User: The target is abasic site processing protein: MCYHVGSPSKSELKNKLPKKKIYYPNENEIFHISGFTRPYLPVTLNKDSDSVIEARWKLIPGWVKNETEAGKYANTLNAEAESIFEKASYKNYILNNRGLLYVTGFYEPHKVVGKKESENYFIYAPKREIISLGILYSYFTDQETGETYPTFSVITTAANELLEEVHNEKKRMPLVIPEDSRDAWLFAQGKDEIKQLMIPYPMELNAHQVYRVTGDRTGNTNRPDIQKPWSGQTSLF
The starting binder is a nanobody, numbered sequentially along its chain: QVQLQESGGGLVQAGGSLRLSCAASGSLFGVIAMTWYRQAPGKQREWVATMIVDGSTIYASSVEGRFTLSRDNAKNTVYLQMNSLKPEDTAVYYCNLRRRFSKYWGQGTQVTVSS

The two are predicted to dock like this:
């Protein structure tokens, strides 16, 4: 399951997405952030497709009354493509509320036989191009405060060949939308068109082992060097 | 820049009805929600109802079933239809508009419900 990403800066978004208006405010790249902290991250939503805005990770369905009640429900950081049309948290949003999450890359654990701790891998596009992850979203209103903001889940699929080796225990990956399919994803009409786009990413990704991004020893993981290949390791695969 | 203009407040007897209006001027690009709050004398401002950009509506439990949001897109106006009014509904009603990274407030309109 995808819970850990790097996030581009506002200037990187302007450079890589020149046709979009960038309302995402963060001037600095985020080299690592956990979805469990429920961050605001840069997205394009299909109902505001010419813009990059911020939305909060962890989809909160619109029928949930407040943040306290949201904490009592199942983890909605990810939505599995195979069940997304049937699950109560997702079925009312997937047909009309799709978007793209922009990341610099994502992190996955690798299980090693005979070791207690998983190794961590950073996955990224060739030439460090921005990756677009397929998301679904809901507008959540906290009824105690009246605050309304968009919330999202990252859609997941079965792993492609690379991620079957990297994320070897779960064999899952986030839905990666190719650049030339972004509009098709945002504007797909009906279940069949959406399903045809929810496939394991068929194009090249790179991956290499990095130092740990999870566990008790990871204090500040939002550092430029967190994405560097770990010393002593060979080239990935 | 967005400006909000509330109207429709006034004095009404218990059991009566009022319709509040919140007219928005300026660019509505990127609007996420329009929200009604109310504040009675000596009390904290409380949330009343929200219309989300997709047209869905959500109400506080104290007003659900009695208050209804609607909108007129041609006039960029959201309406709060208040039925079966009670003395405890007496407050200044404020319209709030949420955009991607900013909020705008109206000046408020007084609603007074007499017994």
């Amino acid at each position: 399951m995808c819970y850990h990403v790097g996030s581009p800066s506002k200037s990187e978004l302007k450079n890589k997405l020149p046709k979009k208006k960038i309302y995402y405010p963060n001037e600095n790249e985020i080299f690592h952030i956990s979805g469990f902290t429920r961050p605001y991250l840069p997205v394009t939503l299909n109902k505001d497709s010419d813009s990059v805005i911020e939305a909060r990770w962890k989809l909160i369905p619109g029928w949930v009354k407040n943040e306290t009640e949201a904490g009592k429900y199942a983890n909605t950081l990810n939505a599995e493509a195979e069940s997304i049309f049937e699950k109560a948290s997702y079925k009312n949003y997937i047909l009309n509320n799709r978007g793209l999450l922009y990341v610099t890359g994502f992190y996955e654990p690798h299980k090693v036989v005979g070791k207690k701790e998983s190794e961590n891998y950073f996955i990224y596009a060739p030439k460090r191009e921005i990756i677009s992850l397929g998301i679904l979203y809901s507008y959540f209103t906290d009824q105690e405060t009246g605050e309304t903001y968009p919330t999202f889940s990252v859609i997941t699929t079965a792993a492609n060949e690379l991620l079957e080796e990297v994320h070897n225990e779960k064999k899952r990956m986030p839905l990666v939308i190719p650049e030339d399919s972004r509009d098709a994803w945002l504007f797909a009409q009906g279940k069949d068109e959406i399903k045809q786009l929810m496939i394991p990413y068929p194009m090249e990704l790179n991956a290499h082992q990095v130092y740990r991004v999870t566990g008790d020893r990871t204090g500040n993981t939002n550092r430029p060097d967190i994405q560097k290949p770990w010393s002593g390791q060979t080239s990935l695969f | 820049q967005v400006q909000l203009q509330e109207s429709g407040g006034g004095l009404v007897q218990a059991g009566g009805s009022l319709r509040l209006s919140c007219a928005a001027s300026g660019s509505l690009f990127g609007v996420i929600a329009m929200t009604w709050y109310r504040q009675a004398p000596g009390k904290q401002r409380e949330w009343v109802a929200t219309m989300i950009v997709d047209g869905s509506t959500i109400y506080a439990s104290s007003v659900e079933g009695r208050f209804t949001l609607s909108r007129d897109n041609a006039k960029n106006t959201v309406y709060l239809q208040m039925n079966s009014l009670k003395p405890e509904d007496t407050a200044v009603y404020y319209c709030n508009l949420r955009r991607r990274f900013s909020k705008y407030w109206g000046q408020g309109t007084q609603v007074t419900v007499s017994s």
Where do they meet?

Advisor: The binder's I32 in CDR1, with I52 and V53 in CDR2, gathers around target Y139. Framework residues cover the target's Q143 to G146 loop, and CDR3 reaches target Y23, D48, I53 and E147. These structures and every change in binding are computed predictions, unconfirmed by measurement.

User: Binder I58, in CDR2, rests against target Q143. With I58T, would the complex be more or less stable?

Advisor: Less stable, by prediction. The mutant has no reliable pose, but smaller, polar threonine probably gives up useful nonpolar contact. The starting sequence remains the working design.

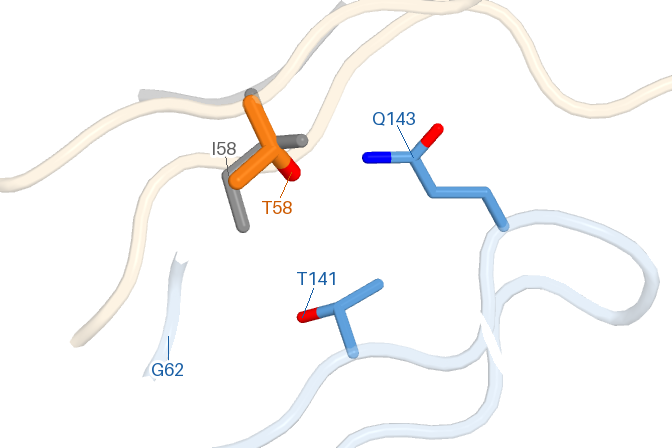
I58T near target T141 and Q143, with the old side chain gray, the new one orange and target residues blue. The close-ups each come from a single predicted structure, whose polar contacts are dashed; the discussion ignores those that don't recur across predictions.

User: Binder V53 lies against target Y139. Does V53Q gain or lose affinity?

Advisor: It loses predicted affinity, so valine stays. Its placement is uncertain; a compact hydrophobic group likely suits the tyrosine ring better than a flexible amide.

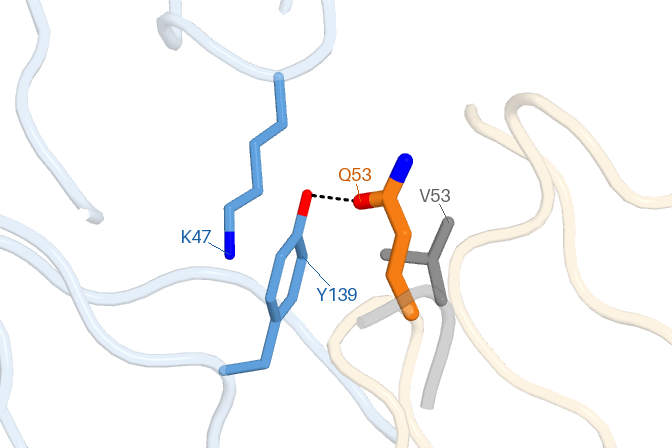
V53Q beside target K47 and Y139.

User: In CDR3, R100 touches target Y23 and I53 and forms a salt bridge with D48. What does R100Q do to complex formation?

Advisor: It is predicted to leave it about the same, and the edit is not adopted. Glutamine keeps only the I53 contact, suggesting that the salt bridge and tyrosine contact bring little net benefit.

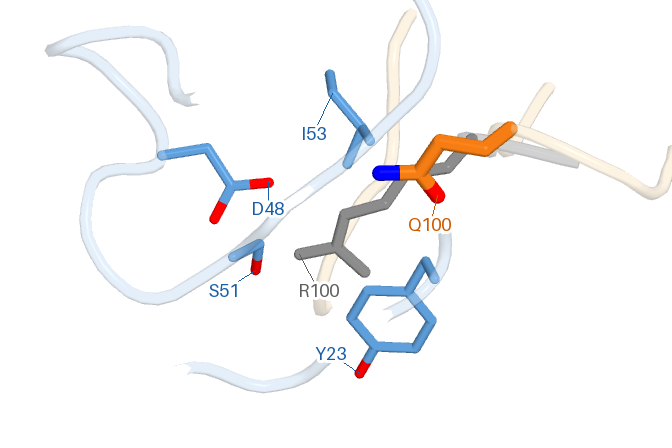
R100Q among target Y23, D48, S51 and I53.

User: Back at binder I58, next to target Q143, would I58L be a gain or a loss?

Advisor: A predicted gain, and it enters the working design. Leucine settles against target T141. It has isoleucine's size but branches farther from the backbone, which may fit this surface better.

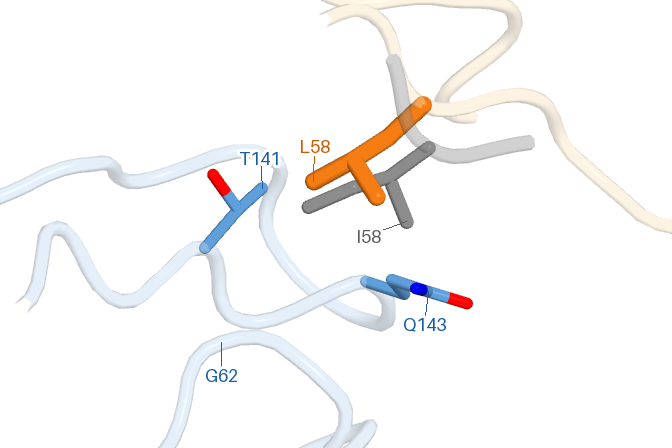
I58L with target G62, T141 and Q143.

User: If L58W replaces that leucine against target T141, what do you anticipate?

Advisor: A large decline in modelled binding, with no dependable pose. Tryptophan is probably too bulky. Taken with threonine and isoleucine, this points to a medium hydrophobic side chain of a particular shape, and leucine stays.

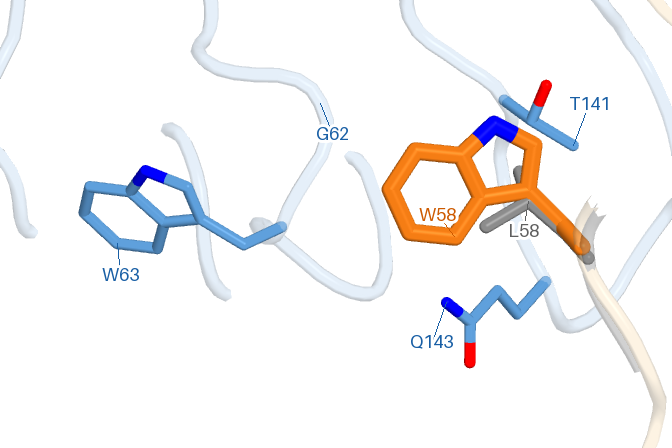
L58W near target G62, W63, T141 and Q143.

User: CDR1's I32 leans on target Y139. Tighter or looser binding after I32Q?

Advisor: Much looser, as computed, so isoleucine remains. The new contacts are unresolved, but burying an amide here may cost hydrogen bonds to water without replacing them.

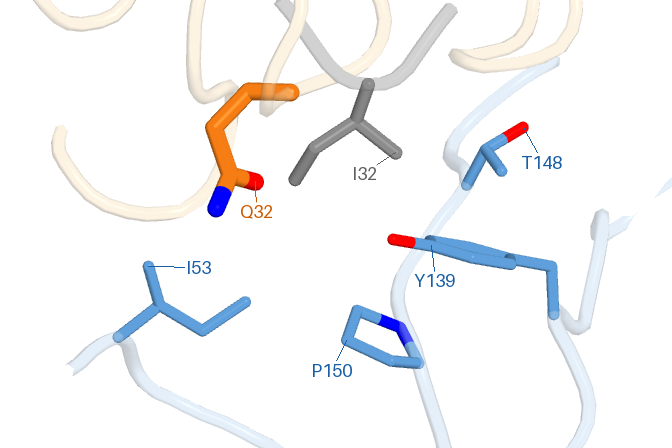
I32Q with target I53, Y139, T148 and P150.

User: Would I32L, at that same Y139 contact, make the complex more or less stable?

Advisor: Far less stable in the prediction, with no trustworthy arrangement. Hydrophobicity alone is apparently insufficient: isoleucine's branch near the backbone may supply the shape needed. The swap favoured at binder position 58 is rejected here.

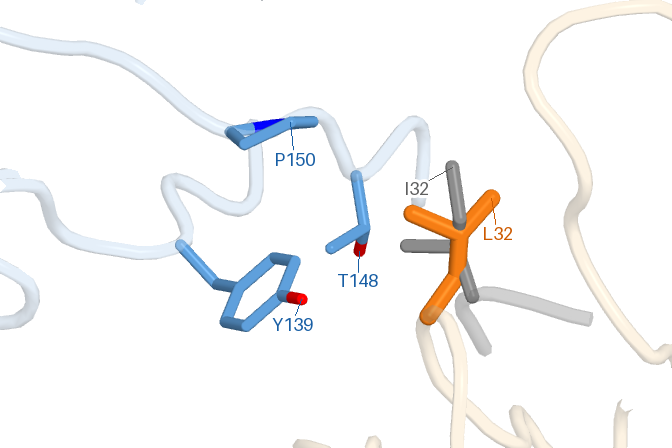
I32L beside target Y139, T148 and P150.

User: CDR1's A33 sits against target T148, while CDR2's D54 grazes target K47 and Y139. Does a mutant with A33N and D54N gain or lose affinity?

Advisor: It is expected to lose a great deal, and neither edit is kept. No clear binding mode emerges. Asparagine might crowd T148, or losing the negative charge near K47 might matter; the effects cannot be separated.

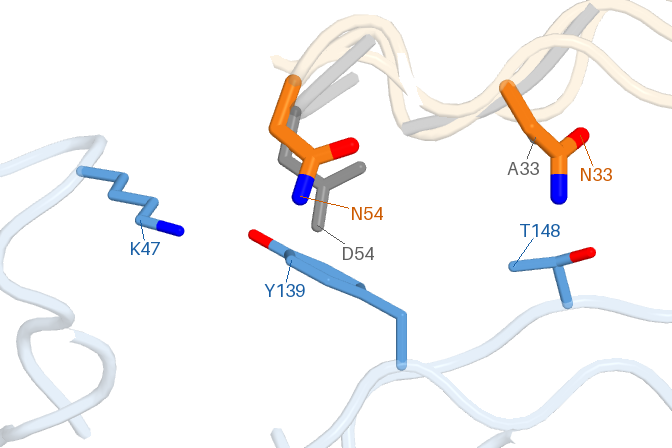
A33N and D54N laid onto the earlier design's pose, with target K47, Y139 and T148.

User: T50 in CDR2 only brushes target T141 and T148. Predict the effect of T50R on complex formation.

Advisor: It is predicted to be strongly disfavoured, so threonine stays. The mutant cannot be placed reliably. A light contact need not mean spare room, and long, charged arginine probably does not fit.

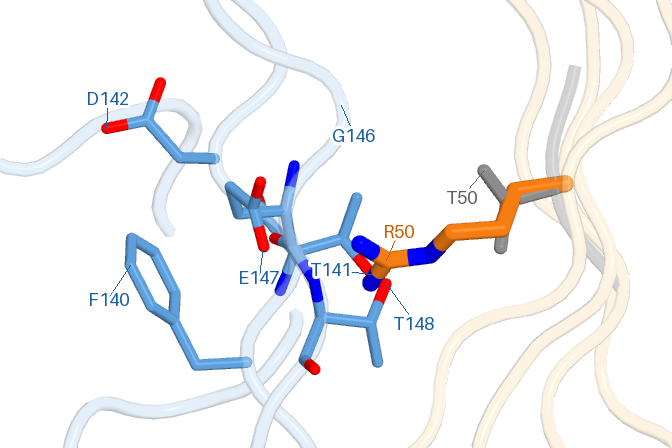
T50R laid onto the earlier design's pose, near target T141, D142, E147 and T148.

User: CDR3's R98 starts out salt-bridged to target E147, but in the working design it just skims E147 and T148. Is R98K a gain or a loss?

Advisor: A computed gain, and it is carried forward. Lysine forms a salt bridge with E147, lies against T148 and hydrogen-bonds to its backbone. Its compact charged tip may reach both partners more easily than arginine's broad one.

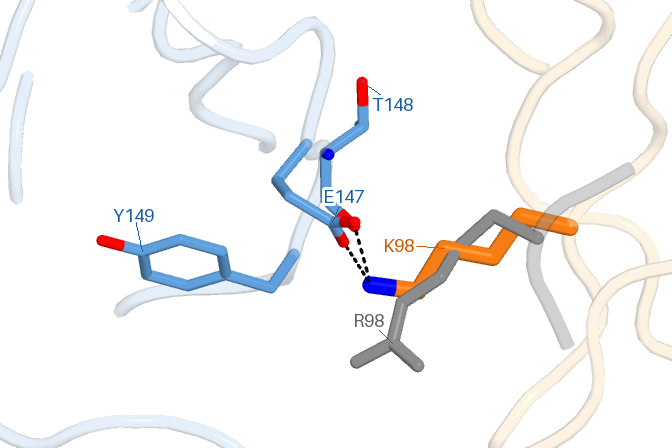
R98K with target E147, T148 and Y149.

User: Binder T50 lightly touches target T141, G146 and T148, and CDR3's K103 pairs with the charge of target E147. What would you anticipate from T50L with K103H?

Advisor: A steep decline in predicted binding, so the pair is dropped. There is no credible pose to inspect. Leucine may overfill position 50, as arginine might, but this mutant alone cannot assign blame.

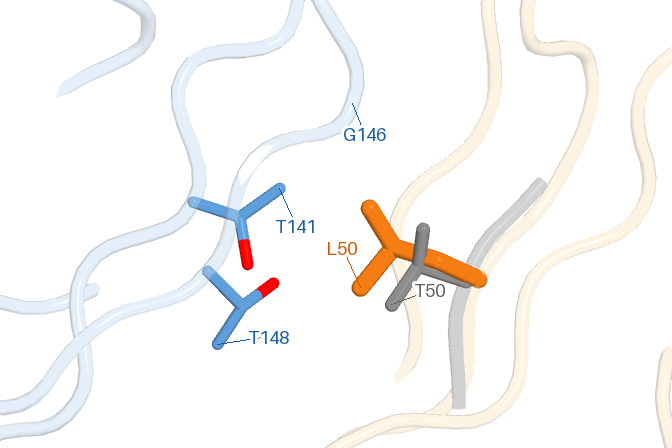
T50L laid onto the earlier design's pose, beside target T141, G146 and T148.

User: G30 in CDR1 has no persistent target contact. Tighter or looser after G30I?

Advisor: Far looser, by prediction, so glycine stays. The pose is uncertain, and lost contacts do not explain the result. The loop may need glycine's backbone freedom or its small size.

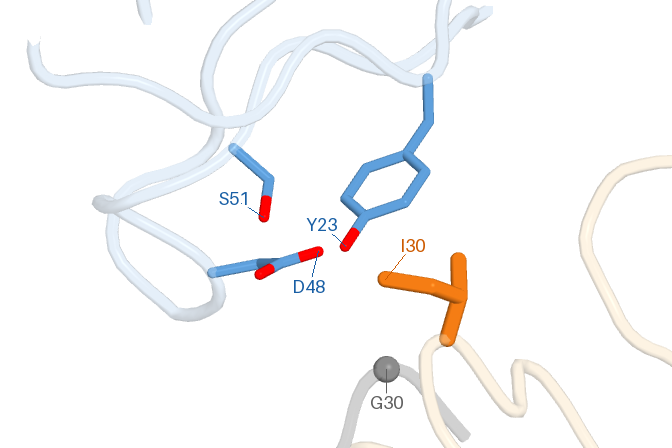
G30I near target Y23, D48 and S51.

User: CDR3's R99 makes no lasting target contact, and K103 has its salt bridge to target E147. With R99Q and K103H, is the complex more or less stable?

Advisor: More stable, as modelled, and both join the working design. H103 hydrogen-bonds to E147, while Q99 still has no regular partner. Reducing the loop's crowded positive charge may help, though neither edit can claim the credit alone. Since histidine is accommodated here, T50L becomes the likelier cause of the earlier pair's decline.

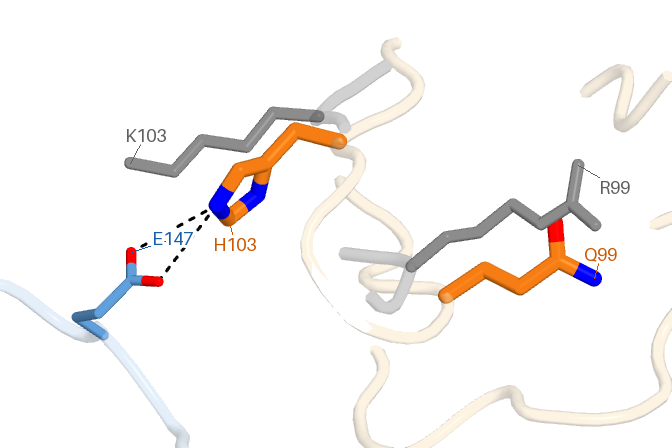
R99Q and K103H with target E147.

User: CDR1's F29, initially against target Y23, now lacks a consistent contact. Binder R100 touches target Y23 and I53, hydrogen-bonds to Y23 and S51, and salt-bridges D48. Does F29S with R100G gain or lose affinity?

Advisor: It gains a great deal of predicted affinity, and both edits are kept. S29 hydrogen-bonds to target Y23 through its backbone and side chain, while G100 merely grazes Y23 and I53. Binder S27 gains a hydrogen bond to target K21, and the backbone of binder G30 bonds to target D48 and S51. Removing both large side chains plausibly lets CDR1 move in and take over arginine's partners, though their separate contributions are unknown.

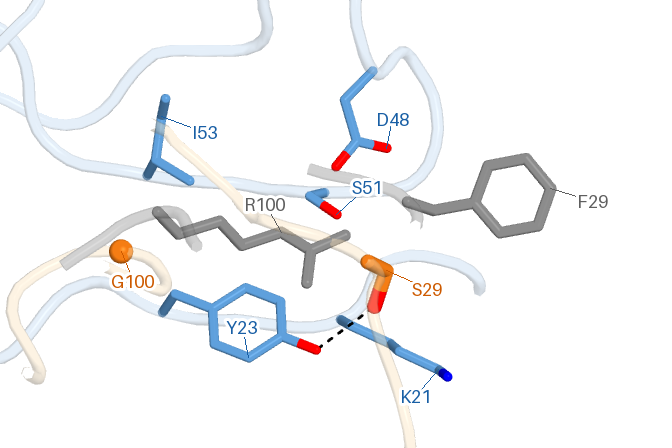
F29S and R100G among target K21, Y23, D48, S51 and I53.

User: Which design is best overall?

Advisor: The one carrying F29S, I58L, R98K, R99Q, R100G and K103H, predicted to bind far better than the start, with a confidently modelled interface: QVQLQESGGGLVQAGGSLRLSCAASGSLSGVIAMTWYRQAPGKQREWVATMIVDGSTLYASSVEGRFTLSRDNAKNTVYLQMNSLKPEDTAVYYCNLKQGFSHYWGQGTQVTVSS

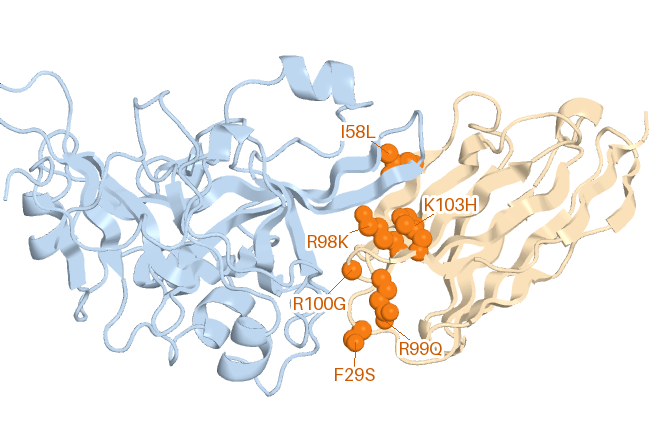
The final complex, with the target pale blue, the binder pale orange and side chains that differ from the start as orange spheres.

User: What does this target want from a binder?

Advisor: The predictions favour closely fitted hydrophobic side chains: binder I32, I52 and V53 around target Y139, and leucine at 58 against target T141 and Q143. Binder Y37 and W47 hold the target's Q143 to G146 loop, and F101 covers target Y23 to P25, though no edit tests these three.

For polar contacts, they favour binder K98 and H103 at target E147, and S29 with G100, a pairing that appears to let CDR1 hydrogen-bond to target K21, Y23, D48 and S51.

They argue against enlarging binder G30 or T50, putting polar groups at 32, 53 or 58, placing leucine at 32 or tryptophan at 58, and combining A33N with D54N.